Student: The target comes from the retrovirus-related Pol polyprotein of transposon TNT 1-94 in Cajanus cajan.

Its sequence is: MGTISANEVWNTIQEEFQGSDEVHNFKLHSLRCEFELIKMKKFESIKDYYSIVKEIVSHMRAYEKNIFDKKIVEKILILITSKYDAIATGIEQTNDLSTLSVRQLMSSLETYEQRLKR

The starting 90-residue minibinder is: SDERIAELFAKMYNLPAEFVKAVDKVGDNPEKIIKEGEKFEKKNGDLTSEAIKAAKKVKDPKKRKRLIELRNLQHDFNKRFLKREVKRYR

Predicted starting complex, target first:
Amino acid sequence: MGTISANEVWNTIQEEFQGSDEVHNFKLHSLRCEFELIKMKKFESIKDYYSIVKEIVSHMRAYEKNIFDKKIVEKILILITSKYDAIATGIEQTNDLSTLSVRQLMSSLETYEQRLKR
Amino acid sequence: SDERIAELFAKMYNLPAEFVKAVDKVGDNPEKIIKEGEKFEKKNGDLTSEAIKAAKKVKDPKKRKRLIELRNLQHDFNKRFLKREVKRYR
Repeated sequence: MGTISANEVWNTIQEEFQGSDEVHNFKLHSLRCEFELIKMKKFESIKDYYSIVKEIVSHMRAYEKNIFDKKIVEKILILITSKYDAIATGIEQTNDLSTLSVRQLMSSLETYEQRLKR
Repeated sequence: SDERIAELFAKMYNLPAEFVKAVDKVGDNPEKIIKEGEKFEKKNGDLTSEAIKAAKKVKDPKKRKRLIELRNLQHDFNKRFLKREVKRYR
């Protein structure tokens, strides 16, 4: 989600004035947009990238406890750099992404990263 | 008016995505990325100032207070986002 129209913003604000927790929803929406934008940079290690992702996810979970690892795993696979395409394809072909934890994904990516450094 | 407020909030909401696009254009040049960060920090401040002016014209005190609160939340979010993104390049 990259761009929001003025009409969409206005509709959200109007709905929020109906007594819902508008501050809560605004923060969660902004954090979800932030997660969509945080692509791994070519110069970053998997560890450094994961540190950024963990911070964003931790903030999102403060507002919505039902953010499942499946969504996070799928997004990470899109946002990492292309040098991980081979391992990403392998993970997608050999795993049920709905049951793969973020920790398991990151462990695999870090192992692959170490092999690349050799 | 309501349309003006919605327009300003939409611009504030979209500011992070616009920054990412601008950074993609300049590549991995830290000096250019820092300059883009300064440009977008000014944009964030300018939009925030315009949003407060528009919100102050809203007659309903409860709605006015909520709009000012939402503006502050988005401003602070944008500021934190820009700072983090620039810091990744040092």

Where is the site?

Tutor: It runs along a helical face of the target, past Glu22, Phe26, Ser30 and Glu34, to a loop bearing Lys41. The binder meets it with helices 1 and 3. All structures and outcomes here are computed predictions, untested by experiment.

Student: Each step edits the best design so far, the parent. In helix 3, Leu73 touches target Val23 and Lys27, and Phe77 touches target Ser30, Leu31 and Glu34. Do L73I and F77M make a better or a worse binder?

Tutor: A better one, as predicted, so both carry forward. Ile73 adds target Phe26, while Met77 trades target Glu34 for Lys27. They may fit this helical face more closely, though neither edit is isolated.

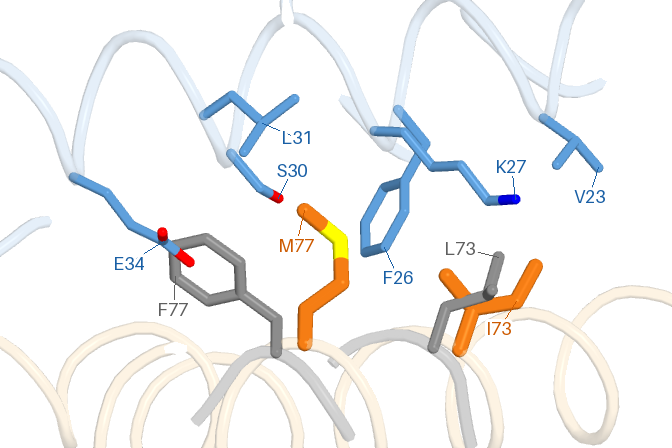
L73I and F77M, with old side chains gray, new ones orange, and target residues including Phe26, Lys27 and Leu31 blue. Dashes in these pictures mark polar contacts in a single prediction; the text counts only contacts that most of the models share.

Student: In helix 1, Tyr13 touches target Ile4, Val9 and Cys33 and hydrogen-bonds to target His29. What's the verdict on Y13Q?

Tutor: Favorable: stronger predicted binding, and this becomes the parent. Gln13 retains only target Ile4, while binder Leu67 gains target Ile13. These contacts don't readily explain the gain.

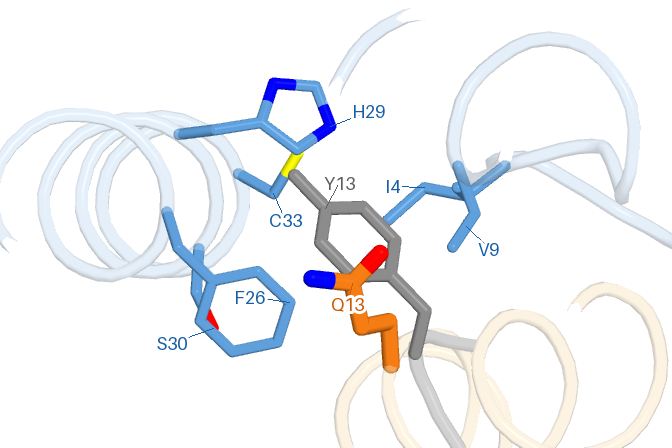
Y13Q beside target Ile4, Val9, His29 and Cys33.

Student: Binder Glu69 grazes target Val23. Arg88, near the end of helix 3, bonds to the target's Lys39 backbone, salt-bridges to its Glu44 and lies against its Lys41 and Ile52. Could E69K with R88V weaken the interaction?

Tutor: Yes, the predicted weakening is large, so the parent stays. Lys69 rests on target Val23, but Val88 keeps only target Lys41. Valine probably cannot replace arginine's reach and polar bonds, though E69K may contribute.

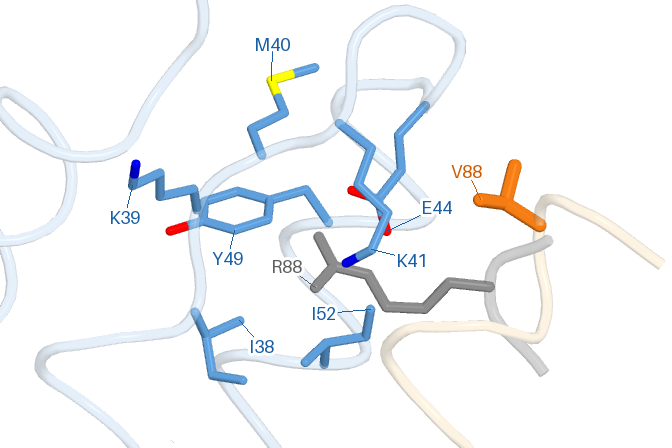
R88V with target Lys39, Lys41, Glu44 and Ile52.

Student: In helix 3, Leu70 sits on target Val23 and Phe26, and Glu85 brushes target Ile38. Is the binder better or worse with L70P and E85N?

Tutor: Far worse in the prediction, and both are dropped. The binder shifts, Pro70 meets target Phe17 instead, and Asn85 makes only glancing contact. Proline lacks a backbone amide hydrogen, so it may distort the helix.

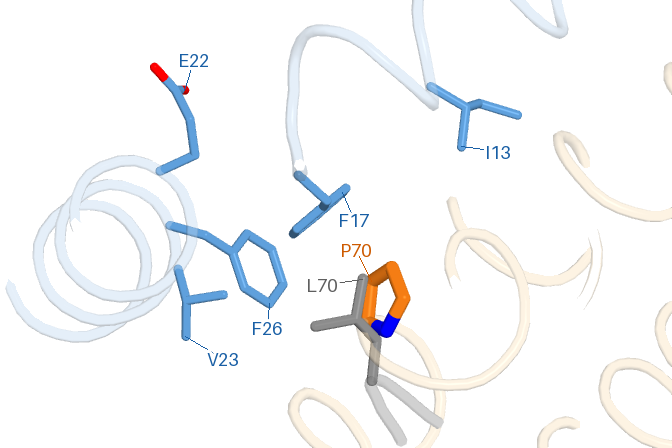
L70P near target Phe17, Val23 and Phe26.

Student: Binder Tyr89 hydrogen-bonds to target Lys41 and leans on target Phe43, while binder Glu69 still grazes target Val23. What's the verdict on E69Y with Y89H?

Tutor: Unfavorable: weaker computed binding, so neither stays. Tyr69 contacts target Val23, and His89 keeps the hydrogen bond but loses target Phe43. The smaller ring may cover the loop less well, although either edit could be responsible.

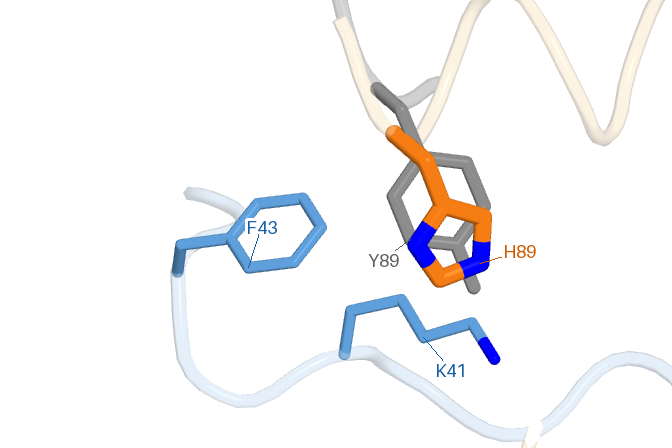
Y89H with target Lys41 and Phe43.

Student: Val20 in helix 1 just reaches target Leu37, and Phe81 in helix 3 lies against target Glu34. Could V20W and F81H weaken binding?

Tutor: Yes, they are expected to weaken it greatly, and the parent stands. Trp20 reaches target Lys39, and His81 adds a hydrogen bond to target Glu34. The new contacts leave the loss unexplained.

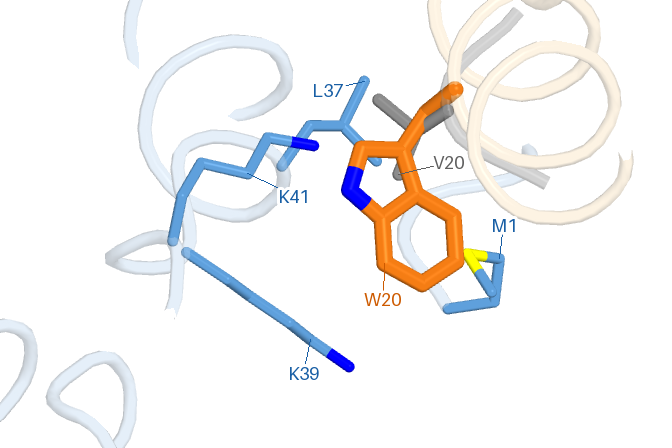
V20W near target Leu37, Lys39 and Lys41.

Student: Arg66 in helix 3 forms a salt bridge with target Glu22. Does R66K, together with F81Y over target Glu34, make a better or a worse binder?

Tutor: Neither; predicted binding stays comparable, and the parent is retained. Lys66 gives up the bridge and touches target Phe17, while Tyr81 stays on target Glu34. That bridge appears dispensable here.

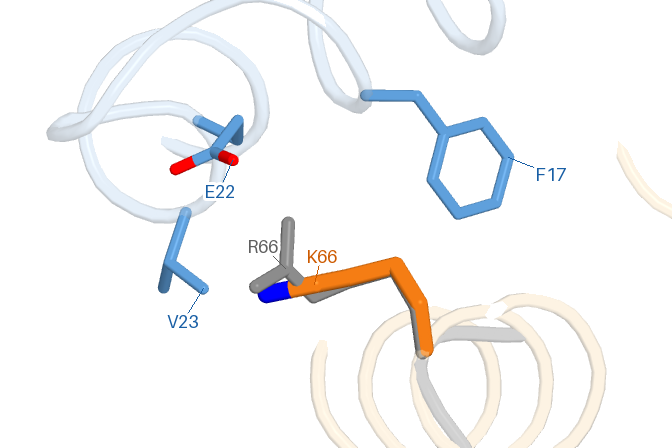
R66K with target Phe17, Glu22 and Val23.

Student: In helix 1, Asn14 hydrogen-bonds to the backbone of target Ile4, while Lys21 has no lasting target contact. What's the verdict on N14F and K21F?

Tutor: Indifferent: no real predicted change, and neither is kept. Neither ring settles on the target. Helix 1 loses target Val9 and Trp10 while helix 3 gains target Leu37 and Ile52, perhaps in compensation.

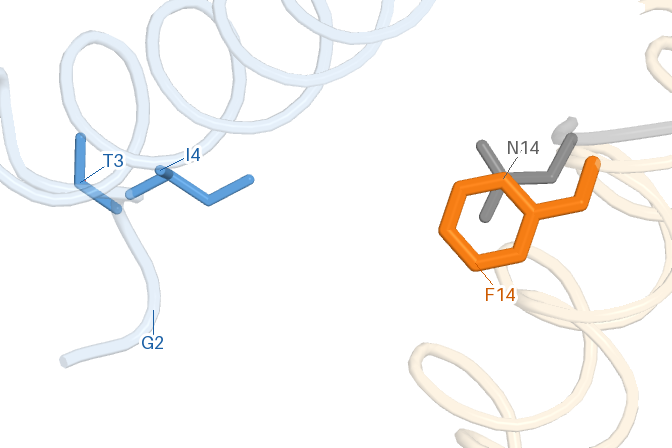
N14F beside target Gly2, Thr3 and Ile4.

Student: Could L70I and E85V weaken the interaction, given that Leu70 covers target Val23 and Phe26 and Glu85 skims target Ile38?

Tutor: Yes, modelled binding weakens, so both are discarded. The binder moves, placing Ile70 on target Gly19 and Glu22, and Val85 on target Glu34 and Leu37. Both new residues branch close to the backbone, which may suit this helix and its original placement poorly.

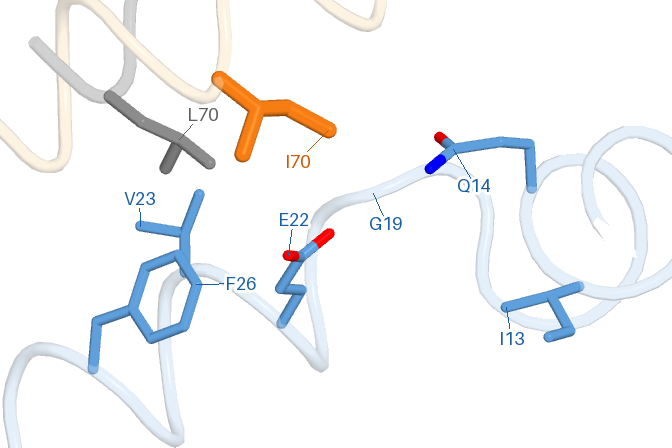
L70I with target Gly19, Glu22, Val23 and Phe26.

Student: Phe9 in helix 1 touches target Val9. Arg84 in helix 3 salt-bridges to target Glu34 and touches target Ile56. Better or worse with F9I and R84Q?

Tutor: Neither; the prediction is comparable, and the parent remains. Ile9 keeps target Val9 and adds Phe26, while Gln84 has no stable partner. Either the bridge matters little or the edits offset each other.

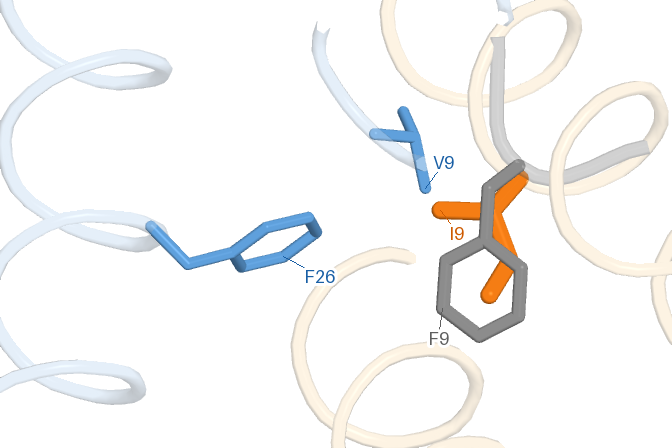
F9I with target Val9 and Phe26.

Student: What's the verdict on F9L with K63R? Phe9 rests on target Val9, and Lys63 in helix 3 hardly reaches target Trp10.

Tutor: Favorable: binding is predicted to strengthen, and both edits join the parent. Leu9 moves onto target Phe26, and Arg63 forms a salt bridge with target Glu22. The gain could come from hydrophobic packing, charge pairing or both.

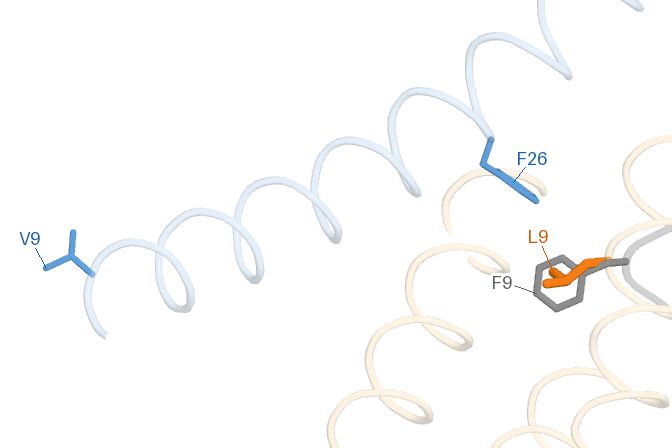
F9L with target Val9 and Phe26.

Student: Binder Val20 now rests on target Leu37. Gln74 in helix 3 touches target Phe26 and hydrogen-bonds to target Ser30. Could V20G and Q74I weaken binding?

Tutor: Yes, the computed loss is large, and neither carries forward. Gly20 loses its contact, and Ile74 keeps target Phe26 without the hydrogen bond. Binder Leu9 also leaves that ring. Lost packing, the missing amide and glycine's poor helix propensity may all contribute.

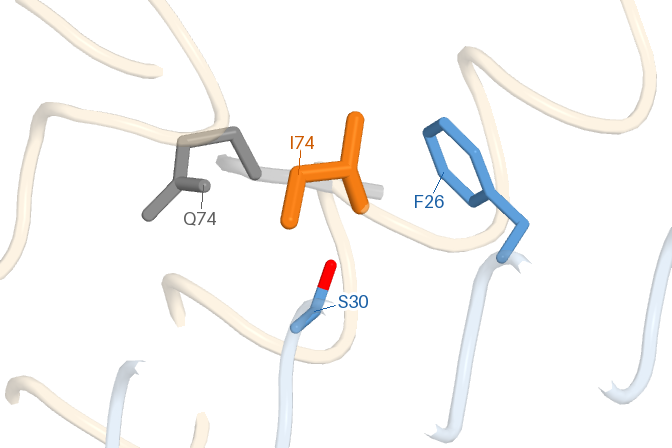
Q74I with target Phe26 and Ser30.

Student: Arg80 in helix 3 lies against target His59. Does R80K alone make a better or a worse binder?

Tutor: Neither; expected binding is comparable, so arginine stays. Lys80 has no persistent target contact, suggesting that touching target His59 adds little.

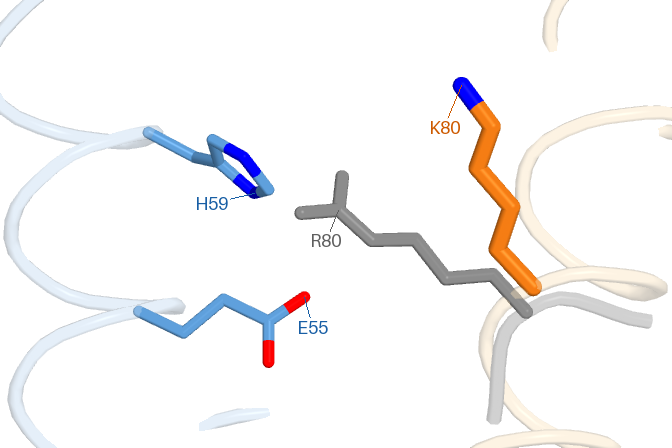
R80K near target Glu55 and His59.

Student: Asp2 and Arg90, at the binder's two ends, have no firm hold on the target. What's the verdict on D2E and R90Q?

Tutor: Indifferent: no real change is predicted, and the parent stands. Binder Asp24 gains a salt bridge to target Lys39, but neither new residue engages, which probably explains the flat result.

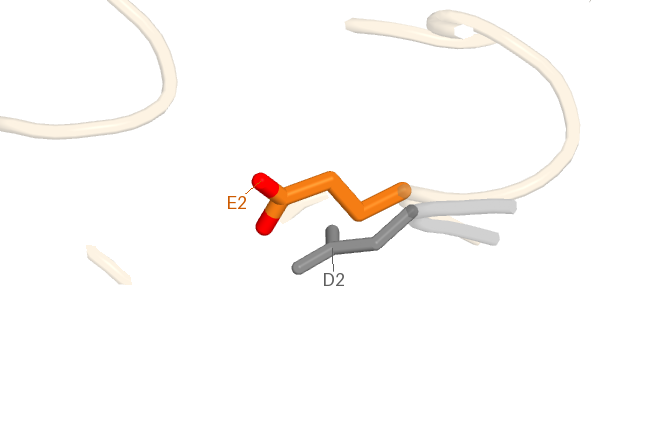
D2E, with no target residue near enough to draw.

Student: Ala17 in helix 1 sits on target Leu37, and binder Glu85 brushes target Ile38. Could A17R with E85L weaken the interaction?

Tutor: Yes, greatly, according to the prediction, so both are dropped. Arg17 keeps target Leu37, touches Gly2 and bonds to the target's Met1 backbone; Leu85 still only brushes target Ile38. Elsewhere, contacts with target Phe43 and His59 disappear. Arginine's bulk may disturb the fit, or Glu85 may matter in ways its contacts don't show.

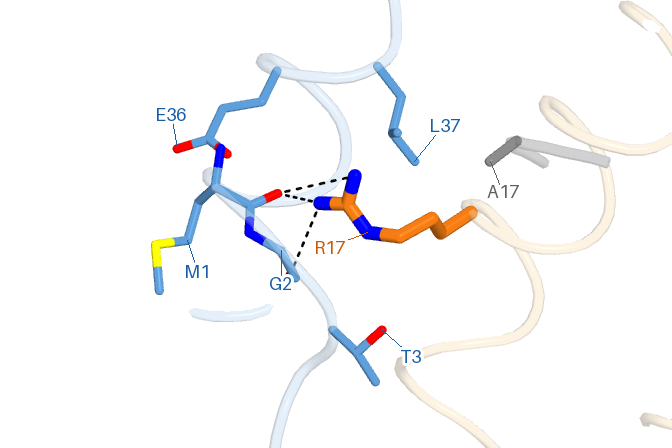
A17R with target Met1, Gly2 and Leu37.

Student: With Val20 on target Leu37, and Gln74 on target Phe26 and bonded to Ser30, do V20L and Q74L make a better or a worse binder?

Tutor: A worse one, as modelled, and the parent is unchanged. The leucines keep target Leu37 and Phe26, but position 74 loses its hydrogen bond and binder Leu9 again leaves target Phe26. As in the Q74I design, binder Gln13 bonds to target Ser30 instead, apparently without making up the loss. Both designs also alter position 20, so the cause is uncertain.

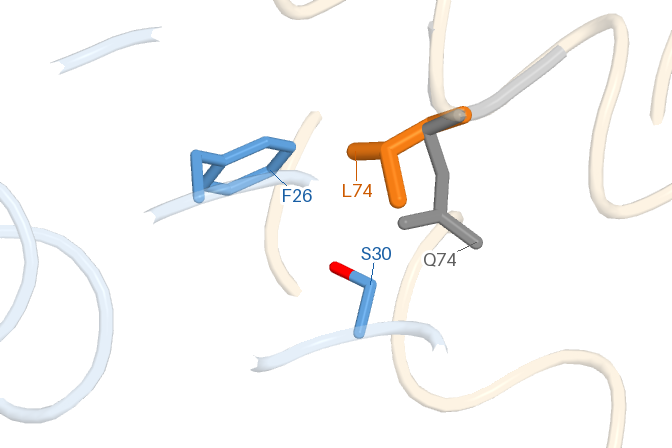
Q74L with target Phe26 and Ser30, the old binder overlaid on the new pose.

Student: Pro16 in helix 1 grazes target Leu37, and binder Leu70 covers target Val23 and Phe26. What's the verdict on P16R and L70F?

Tutor: Indifferent: predicted binding is about the same, so neither is adopted. Arg16 hydrogen-bonds to target Ser30 and salt-bridges to target Glu34. Phe70 keeps leucine's partners and adds target Ile13 and Glu22. Binder Gln13 and Val20 lose their packing, possibly cancelling those gains.

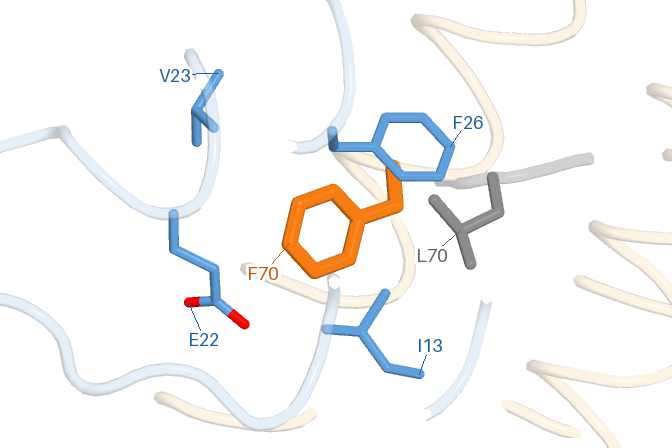
L70F with target Ile13, Glu22, Val23 and Phe26.

Student: Which design is best overall?

Tutor: The one carrying F9L, Y13Q, K63R, L73I and F77M. It is predicted to bind far better than the start, with a confidently modelled interface.

Its sequence is: SDERIAELLAKMQNLPAEFVKAVDKVGDNPEKIIKEGEKFEKKNGDLTSEAIKAAKKVKDPKRRKRLIELRNIQHDMNKRFLKREVKRYR

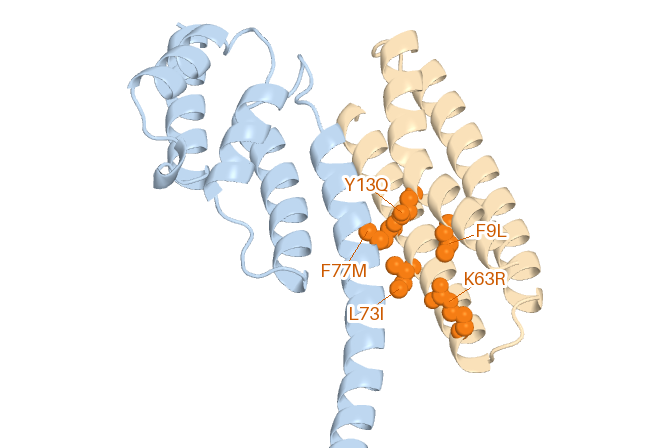
The final complex, with the target pale blue, the binder pale orange and side chains changed from the start as orange spheres.

Student: What does this target want from a binder?

Tutor: The predictions favor hydrophobic cover for the target's Val23, Phe26 and Leu31, supplied by binder Leu9, Leu70, Ile73 and Met77, and small nonpolar Ala17 and Val20 against target Leu37. At binder position 13 they prefer glutamine to tyrosine, the only gain traced to a single edit.

They also favor polar partners along helix 3: Arg63 for target Glu22, Gln74 for target Ser30, Arg88 for the target's Lys39 backbone and Glu44, and Tyr89 for target Lys41 and Phe43. Binder positions 66, 80 and 84 seem more forgiving.

The cautions all come from paired edits. In the binder, the predictions argue against proline or isoleucine at 70, although phenylalanine is tolerated, and against aliphatic residues at 74, arginine at 17 or shorter side chains at 88 and 89. They also favor keeping Val20, Glu69 and Glu85, since every design replacing one of them has weaker predicted binding, even where new contacts appear.